Side-chain replacements in a nanobody designed against a DnaB-like domain protein

The target is a DNA helicase DnaB-like N-terminal domain-containing protein from unclassified Acidobacteriota.

Target sequence: MPTREEILATEAKVLQAMCAGTPEGTVWDQGMLLLGAYPFQDVIHQLIFDTLQEINTDLPAVIRQQLAARLTRKGFPAVDTEKFLAASVLAGEEAVALMKKLREWSRGEVRPDATVR

Starting nanobody, numbered sequentially rather than by an antibody scheme: QVQLQESGGGLVQPGGSLRLSCAASGSLSDFNGVGWYRQAPGKQREPVAISIRGPRAVYAEPVKGRFTISRDNAQNKVYLQMNSLKPEDTAVYYCWLKDKSTGEISWGQGTQVTVSS

Co-folded model of the target and the binder:
């Protein structure tokens, strides 16, 4: 079983890869597919992911340009976005594998009758 | 809050087609992401397709080229067109929506798809 610290660190790495890309390119589409219904355990991580959906682009330059401004408009001006905009050191396949681990660790989040909280 | 109801499942032979529908009780324009998951007996629920705002859709590798997700905003429905069905596609299919303002996810009750000769 992963610790909460391990889960949160993994969430941050995945978001960084989605925001900044990886050396091989973007993993934004895979993140949206694999994590679209995933309940991020950190509230800030969930806000960032939802904001990435609203921006609706896989271009890191556009994400860098809009992320902080959109979070500010949503009422969250104090979110530190720079750590998610730094270049990811993960290979693209590594980032996708971490996305799959998050889903596996969160088995209970996809209950048919439950509201995600 | 938002209620979802899937329909269109059933028994079909390999190579056949089905169109799943998901009726939402609220306006689809209020949601950032809509998608389909499926769960085969004894397996974890897995993503099938997601429709992100605008024309962008992402598909799981096993269904690419065979399945198409679409929206009808006037009728508040999401569809999954499933062509060239295989026995491996047998599962309960669930639709989900993510609320634009709260980030909360709503799930349908599921519809059974059985592909068997």
């Amino acid at each position: 079983m992963p610790t909460r610290e391990e889960i949160l660190a993994t969430e941050a790495k995945v978001l960084q890869a989605m925001c900044a890309g990886t050396p091989e390119g973007t993993v934004w589409d895979q993140g949206m597919l694999l994590l679209g219904a995933y309940p991020f355990q950190d509230v800030i991580h969930q806000l960032i992911f939802d904001t990435l959906q609203e921006i609706n682009t896989d271009l890191p330059a556009v994400i860098r340009q809009q992320l902080a401004a959109r979070l500010t408009r949503k009422g969250f001006p104090a979110v530190d976005t720079e750590k998610f905009l730094a270049a990811s050191v993960l290979a693209g396949e590594e980032a996708v594998a971490l996305m799959k681990k998050l889903r596996e660790w969160s088995r209970g989040e996809v209950r048919p009758d439950a509201t995600v909280r | 809050q938002v209620q979802l109801q899937e329909s269109g499942g059933g028994l079909v032979q390999p190579g056949g087609s089905l169109r799943l529908s998901c009726a939402a009780s609220g306006s689809l324009s209020d949601f950032n992401g809509v998608g389909w998951y499926r769960q085969a007996p004894g397996k974890q629920r897995e993503p099938v397709a997601i429709s992100i705002r605008g024309p962008r859709a992402v598909y799981a590798e096993p269904v690419k080229g065979r399945f198409t997700i679409s929206r009808d905003n006037a009728q508040n429905k999401v569809y999954l067109q499933m062509n060239s069905l295989k026995p491996e596609d047998t599962a309960v299919y669930y639709c989900w929506l993510k609320d634009k303002s709260t980030g909360e996810i709503s799930w349908g009750q599921g519809t059974q798809v059985t592909v068997s000769s």

All structures and effects on binding described here are predictions, which only experiments could confirm.

1. The first mutant combines I52L in the binder's CDR2 with D99I in its CDR3. I52 rests against target W28 and M32, while D99 has no lasting contact with the target. Predicted affinity is higher, and this mutant becomes the working design. L52 meets the same two residues, I99 makes no stable contact, and binder Y94 leaves target P112. Leucine may fit the hydrophobic patch better, but this pair alone cannot show which replacement matters.

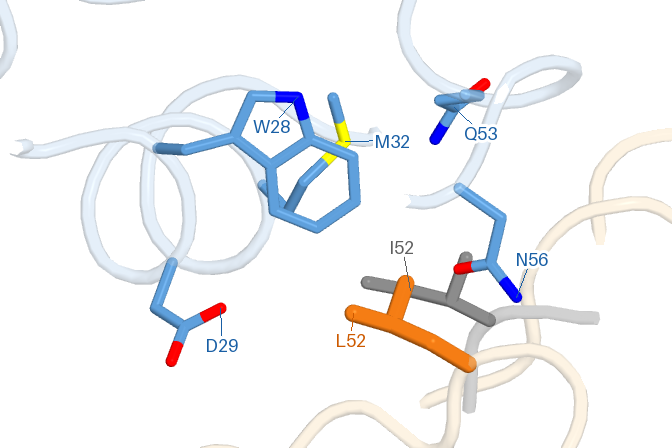
I52L near target W28, M32 and Q53, with the old side chain in gray, the new one in orange and target residues in blue. Each close-up shows one of several predicted models, with close polar atoms joined by dashes; the discussion ignores those that don't recur across predictions.

2. V58K replaces a CDR2 valine that lies against target D29 and L33. The replacement is predicted to be harmful, so valine stays. K58 forms a salt bridge with D29 but gives up L33. An exposed ion pair probably does not repay the loss of nonpolar contact on this helix.

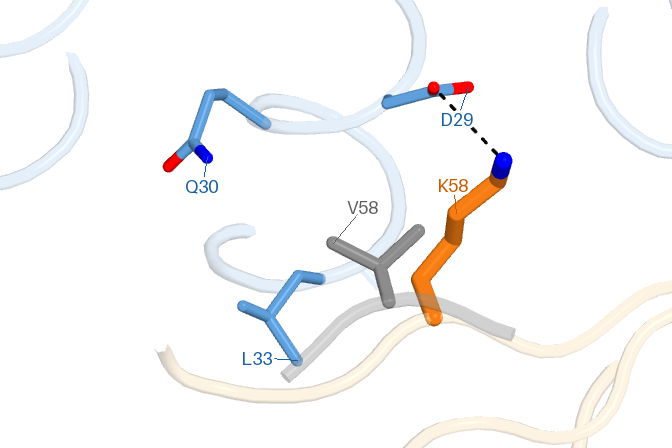
V58K beside target D29, Q30 and L33.

3. N32K in CDR1 is paired with V58W. Binder N32 touches target Q53, and V58 touches target D29 and L33. By the model, this mutant is far less likely to bind, and it is set aside. K32 lies against target E54, while W58 hydrogen bonds to D29 but loses L33. The binder shifts, separating its I50 from target M32 and its R56 from target W28. Tryptophan may be too bulky here, although either replacement could contribute.

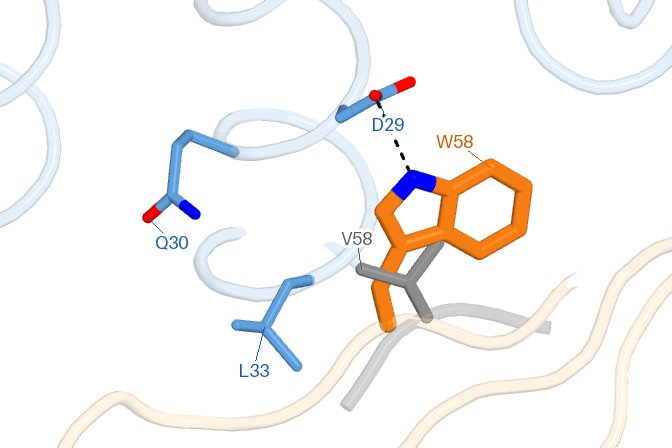
V58W beside target D29, Q30 and L33.

4. G33A adds a methyl group to a CDR1 glycine that has no regular partner on the target. The mutant is superior by the score, and A33 joins the working design. The alanine only grazes target Q53. So small a contact suggests that the benefit may come partly from restricting the flexible backbone or filling a little space.

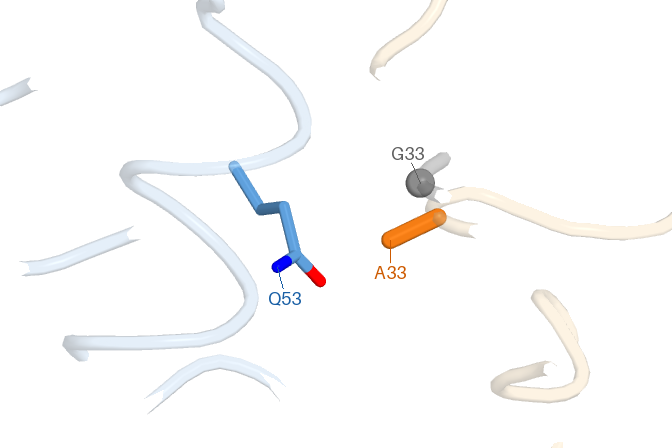
G33A near target Q53.

5. A57T alters a CDR2 residue that makes no sustained contact with the target. It is predicted to be helpful and is carried forward. T57 finds no target partner either, but contacts change elsewhere. Binder Y37 gains a hydrogen bond to the backbone of target A37, and binder Q44 and R53 settle against target G108 and N56, respectively. Meanwhile, binder W96 leaves A37, and binder K98 loses its hydrogen bond to the backbone of target G36. The effect appears indirect, perhaps because β-branched threonine favors an extended backbone between the binder's contact residues R56 and V58.

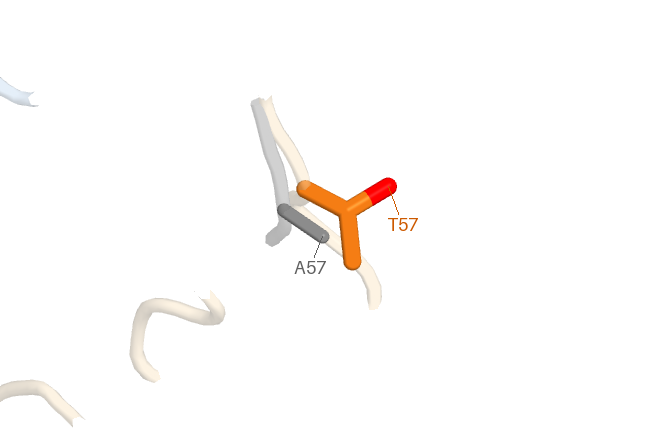
A57T, with no target residue close enough to be drawn.

6. L52Y and R56Y place two tyrosines in CDR2. L52 touches target W28, M32 and Q53, while R56 lies against target W28 and forms salt bridges with target D29 and D58. Predicted affinity is much lower, and the working design stands. Y52 hydrogen bonds to D29 in place of the leucine's contacts, and Y56 no longer holds the target. Binder R53 also loses its hydrogen bonds to target E54 and N56. Losing hydrophobic packing and charge pairing together is the likely cause, but the share of each replacement is unknown.

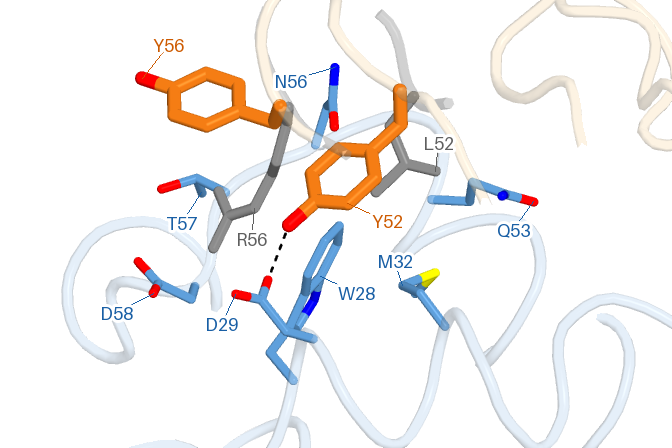
L52Y and R56Y among target W28, D29, M32, Q53, N56 and D58.

7. R53Y replaces a CDR2 arginine that hydrogen bonds to the backbone of target E54 and rests on target N56, to which its own backbone also bonds. The mutant is inferior by the score and is dropped. Of these contacts, Y53 retains only the backbone bond to N56, and binder Y37 loses its hydrogen bond to target A37. Arginine's long, flexible hydrogen-bond donor probably reaches the end of this target helix in a way that a rigid ring cannot.

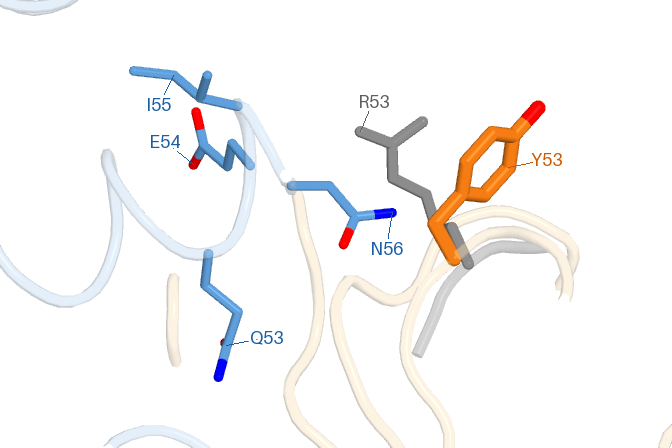
R53Y beside target Q53, E54, I55 and N56.

8. L52I restores the starting residue where the binder's leucine touches target W28, M32 and Q53. The model rates this mutant less likely to bind, so leucine remains. I52 touches the same three residues, but binder N32, Y37 and Q44 lose interactions with target Q53, A37 and R107, respectively. This single replacement supports a role for leucine in the first mutant's gain. Since the two side chains are isomers, the position of the branch probably affects how the binder seats.

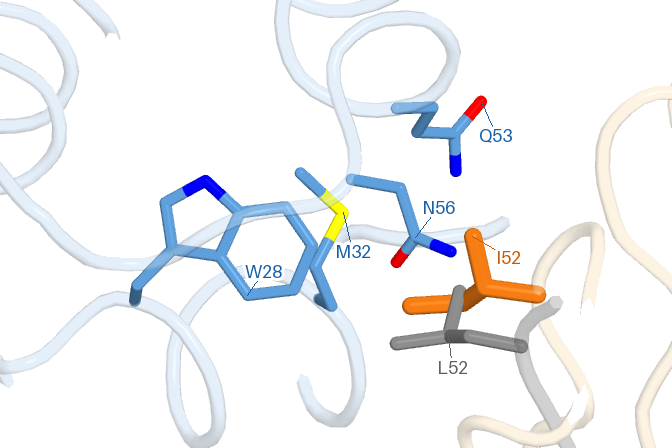
L52I near target W28, M32, Q53 and N56.

9. N32D puts a negative charge on the CDR1 residue that touches target Q53. Predicted affinity is about the same, and the working design keeps asparagine. D32 preserves the contact, although it lies near the similarly charged target E54. Its nearly identical shape seems sufficient, and solvent may screen the repulsion.

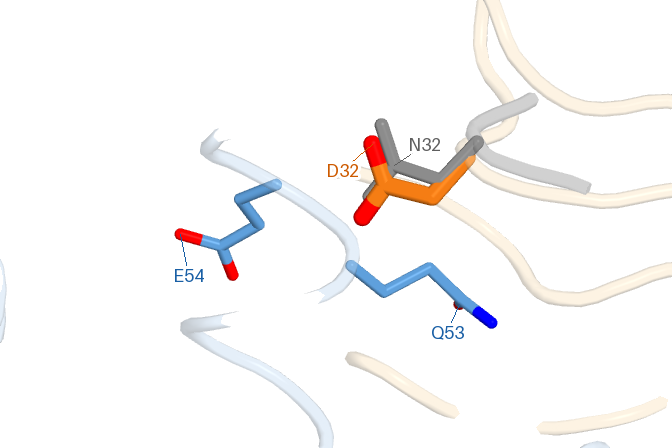
N32D beside target Q53 and E54.

10. K98Q removes a charge from CDR3. K98 forms a salt bridge with target D50 and a hydrogen bond with target Q53, but also sits near the positive target R111. The replacement is predicted to be harmless, with no clear gain, and is not adopted. Q98 makes a hydrogen bond to D50 instead. That bond and relief from repulsion may together offset the lost interactions.

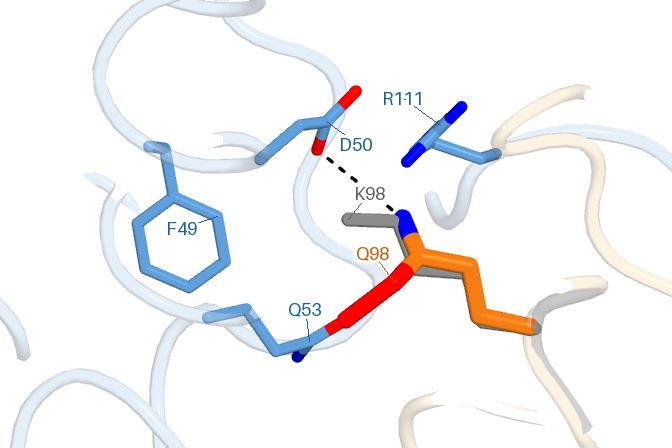
K98Q among target F49, D50, Q53 and R111.

11. L52I is now combined with S106A in CDR3. L52 contacts target W28, M32 and Q53, whereas S106 only brushes target D113 and T115. Predicted affinity is lower, and neither replacement is kept. I52 holds W28 and M32 but not Q53, and A106 has no persistent contact. The outcome resembles that of L52I alone, so isoleucine could account for it, with no sign that S106A compensates.

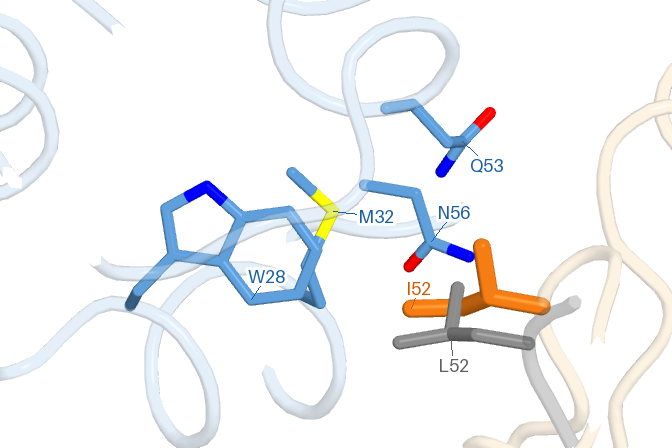
L52I with target W28, M32, Q53 and N56 around it.

12. N32K is tried alone, replacing the binder asparagine next to target Q53. It is predicted to be harmful and is discarded. K32 keeps Q53 and forms a salt bridge with target E54, but it also approaches target K74. Binder L52 loses Q53, and binder Y37 loses its hydrogen bond to target A37. Repulsion or the accommodation of a longer side chain may outweigh the new ion pair. The penalty is smaller than in mutant 3, which suggests that V58W added harm there, though the working design has since changed.

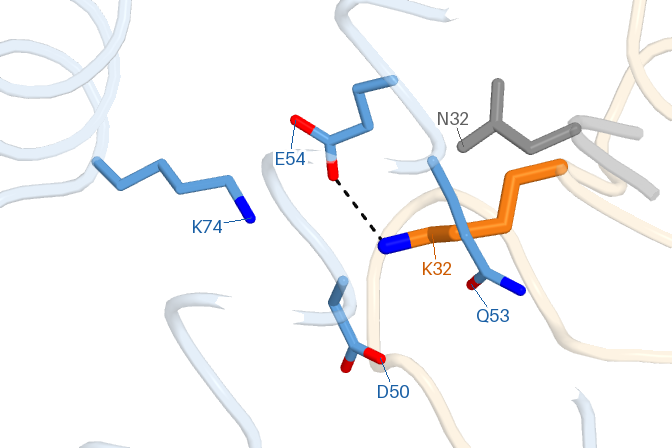
N32K among target D50, Q53, E54 and K74.

13. Y59T in CDR2 accompanies G103P in CDR3. Y59 makes marginal contact with target L33, and the backbone of G103 hydrogen bonds to target R111. By the score the mutant is about equal to the working design, which is retained. T59 and P103 preserve both contacts, suggesting that neither depends on the original side chain. Binder Y37 loses its hydrogen bond to target A37, and binder K98 its salt bridge with target D50, so neither interaction appears essential.

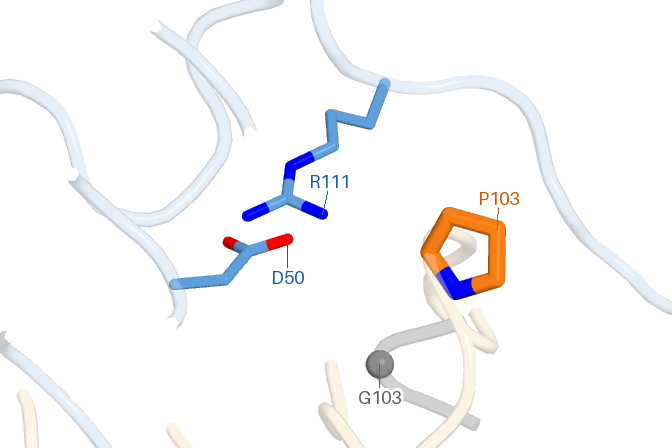
G103P near target D50 and R111.

14. L52I and V58L change two aliphatic residues of CDR2. L52 lies against target W28, M32 and Q53, and V58 against target D29 and L33. The mutant is far inferior by the score and is not kept. I52 loses Q53, and L58 loses L33. The drop exceeds that of L52I alone, implicating V58L, at least in this combination. Lysine, tryptophan and leucine at binder position 58 all lose L33, so the site seems to require valine's compact shape as well as its hydrophobicity.

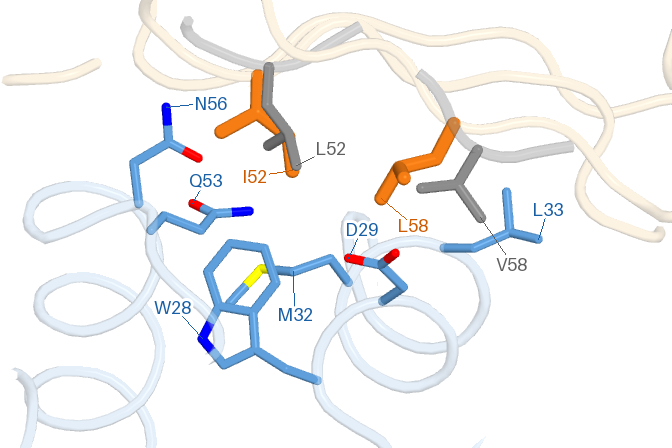
L52I and V58L beside target W28, D29, M32, L33 and Q53.

15. N32Y is paired with R56G. Binder N32 touches target Q53, while R56 rests on target W28 and bridges target D29 and D58. The pair is predicted to be very harmful, leaving the working design unchanged. Y32 moves against target E54, G56 keeps none of the arginine's contacts, and binder R53 loses its hydrogen bond to the backbone of E54. Both mutants lacking R56 fare very poorly, which points to an anchoring role, although neither isolates it.

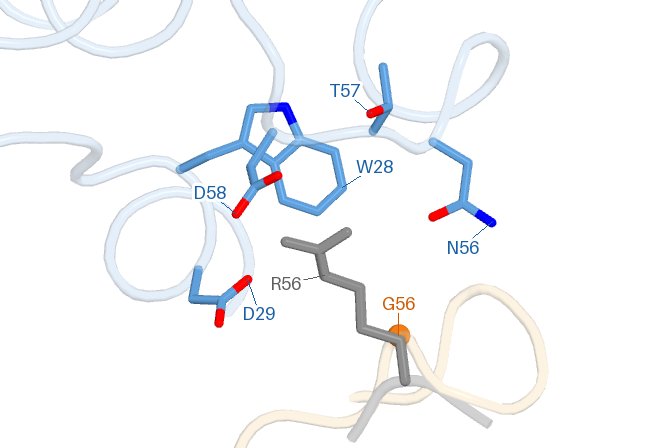
R56G near target W28, D29, N56, T57 and D58.

16. Y59S removes the ring of a CDR2 tyrosine that lightly touches target L33. By the model, the mutant is about as likely to bind as the working design, and tyrosine stays. S59 makes the same faint contact. Together with the earlier threonine mutant, this suggests that the ring contributes little to the interface.

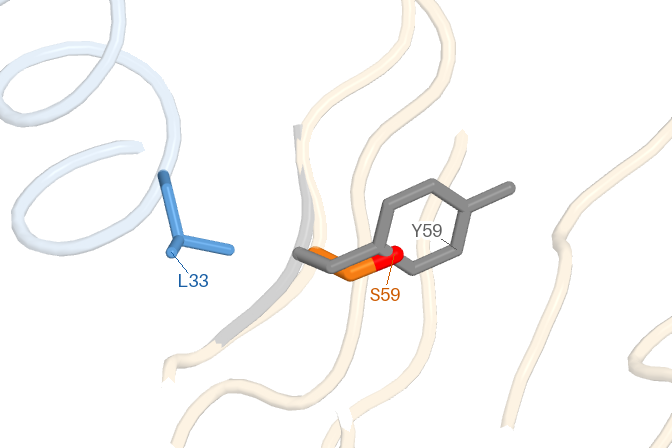
Y59S beside target L33.

The best design overall is mutant 5, which carries G33A, I52L, A57T and D99I. Its predicted affinity is much higher than that of the starting nanobody, and its interface is modelled with confidence.

Final sequence: QVQLQESGGGLVQPGGSLRLSCAASGSLSDFNAVGWYRQAPGKQREPVAISLRGPRTVYAEPVKGRFTISRDNAQNKVYLQMNSLKPEDTAVYYCWLKIKSTGEISWGQGTQVTVSS

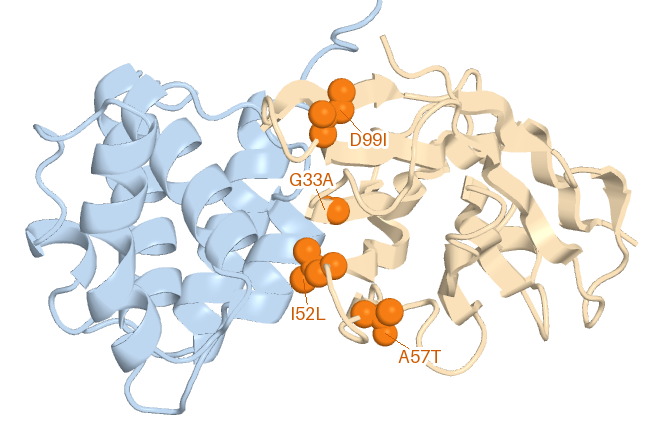
The final complex, with the target in pale blue, the binder in pale orange and the side chains that differ from the start as orange spheres.

The predictions favor a binder that covers target W28, M32 and L33 with closely fitting aliphatic side chains: I50, leucine rather than isoleucine at 52, and valine at 58. Beside this patch they favor two binder arginines, with R56 pairing with target D29 and D58, and R53 reaching the backbone of target E54. Binder A33 and T57 are predicted to help despite little or no direct contact, while the contribution of I99 remains unknown.

The rest of the modelled interface relies largely on residues that are never replaced here. Binder P47 covers target L33 and L34, binder R45 holds target R103 and V110, and binder Y37, W96, I105 and W107 gather around target G36 and A37, with I105 and W107 also hydrogen bonding to the target loop from R111 to A114. The binder tolerates aspartate at 32, glutamine at 98, small polar residues at 59 and, alongside T59, proline at 103.

The predictions disfavor larger side chains at binder position 58, lysine at 32, tyrosine at 53 and the combinations that remove R56. Against this target, a new salt bridge is not predicted to repay a disturbance of the existing packing.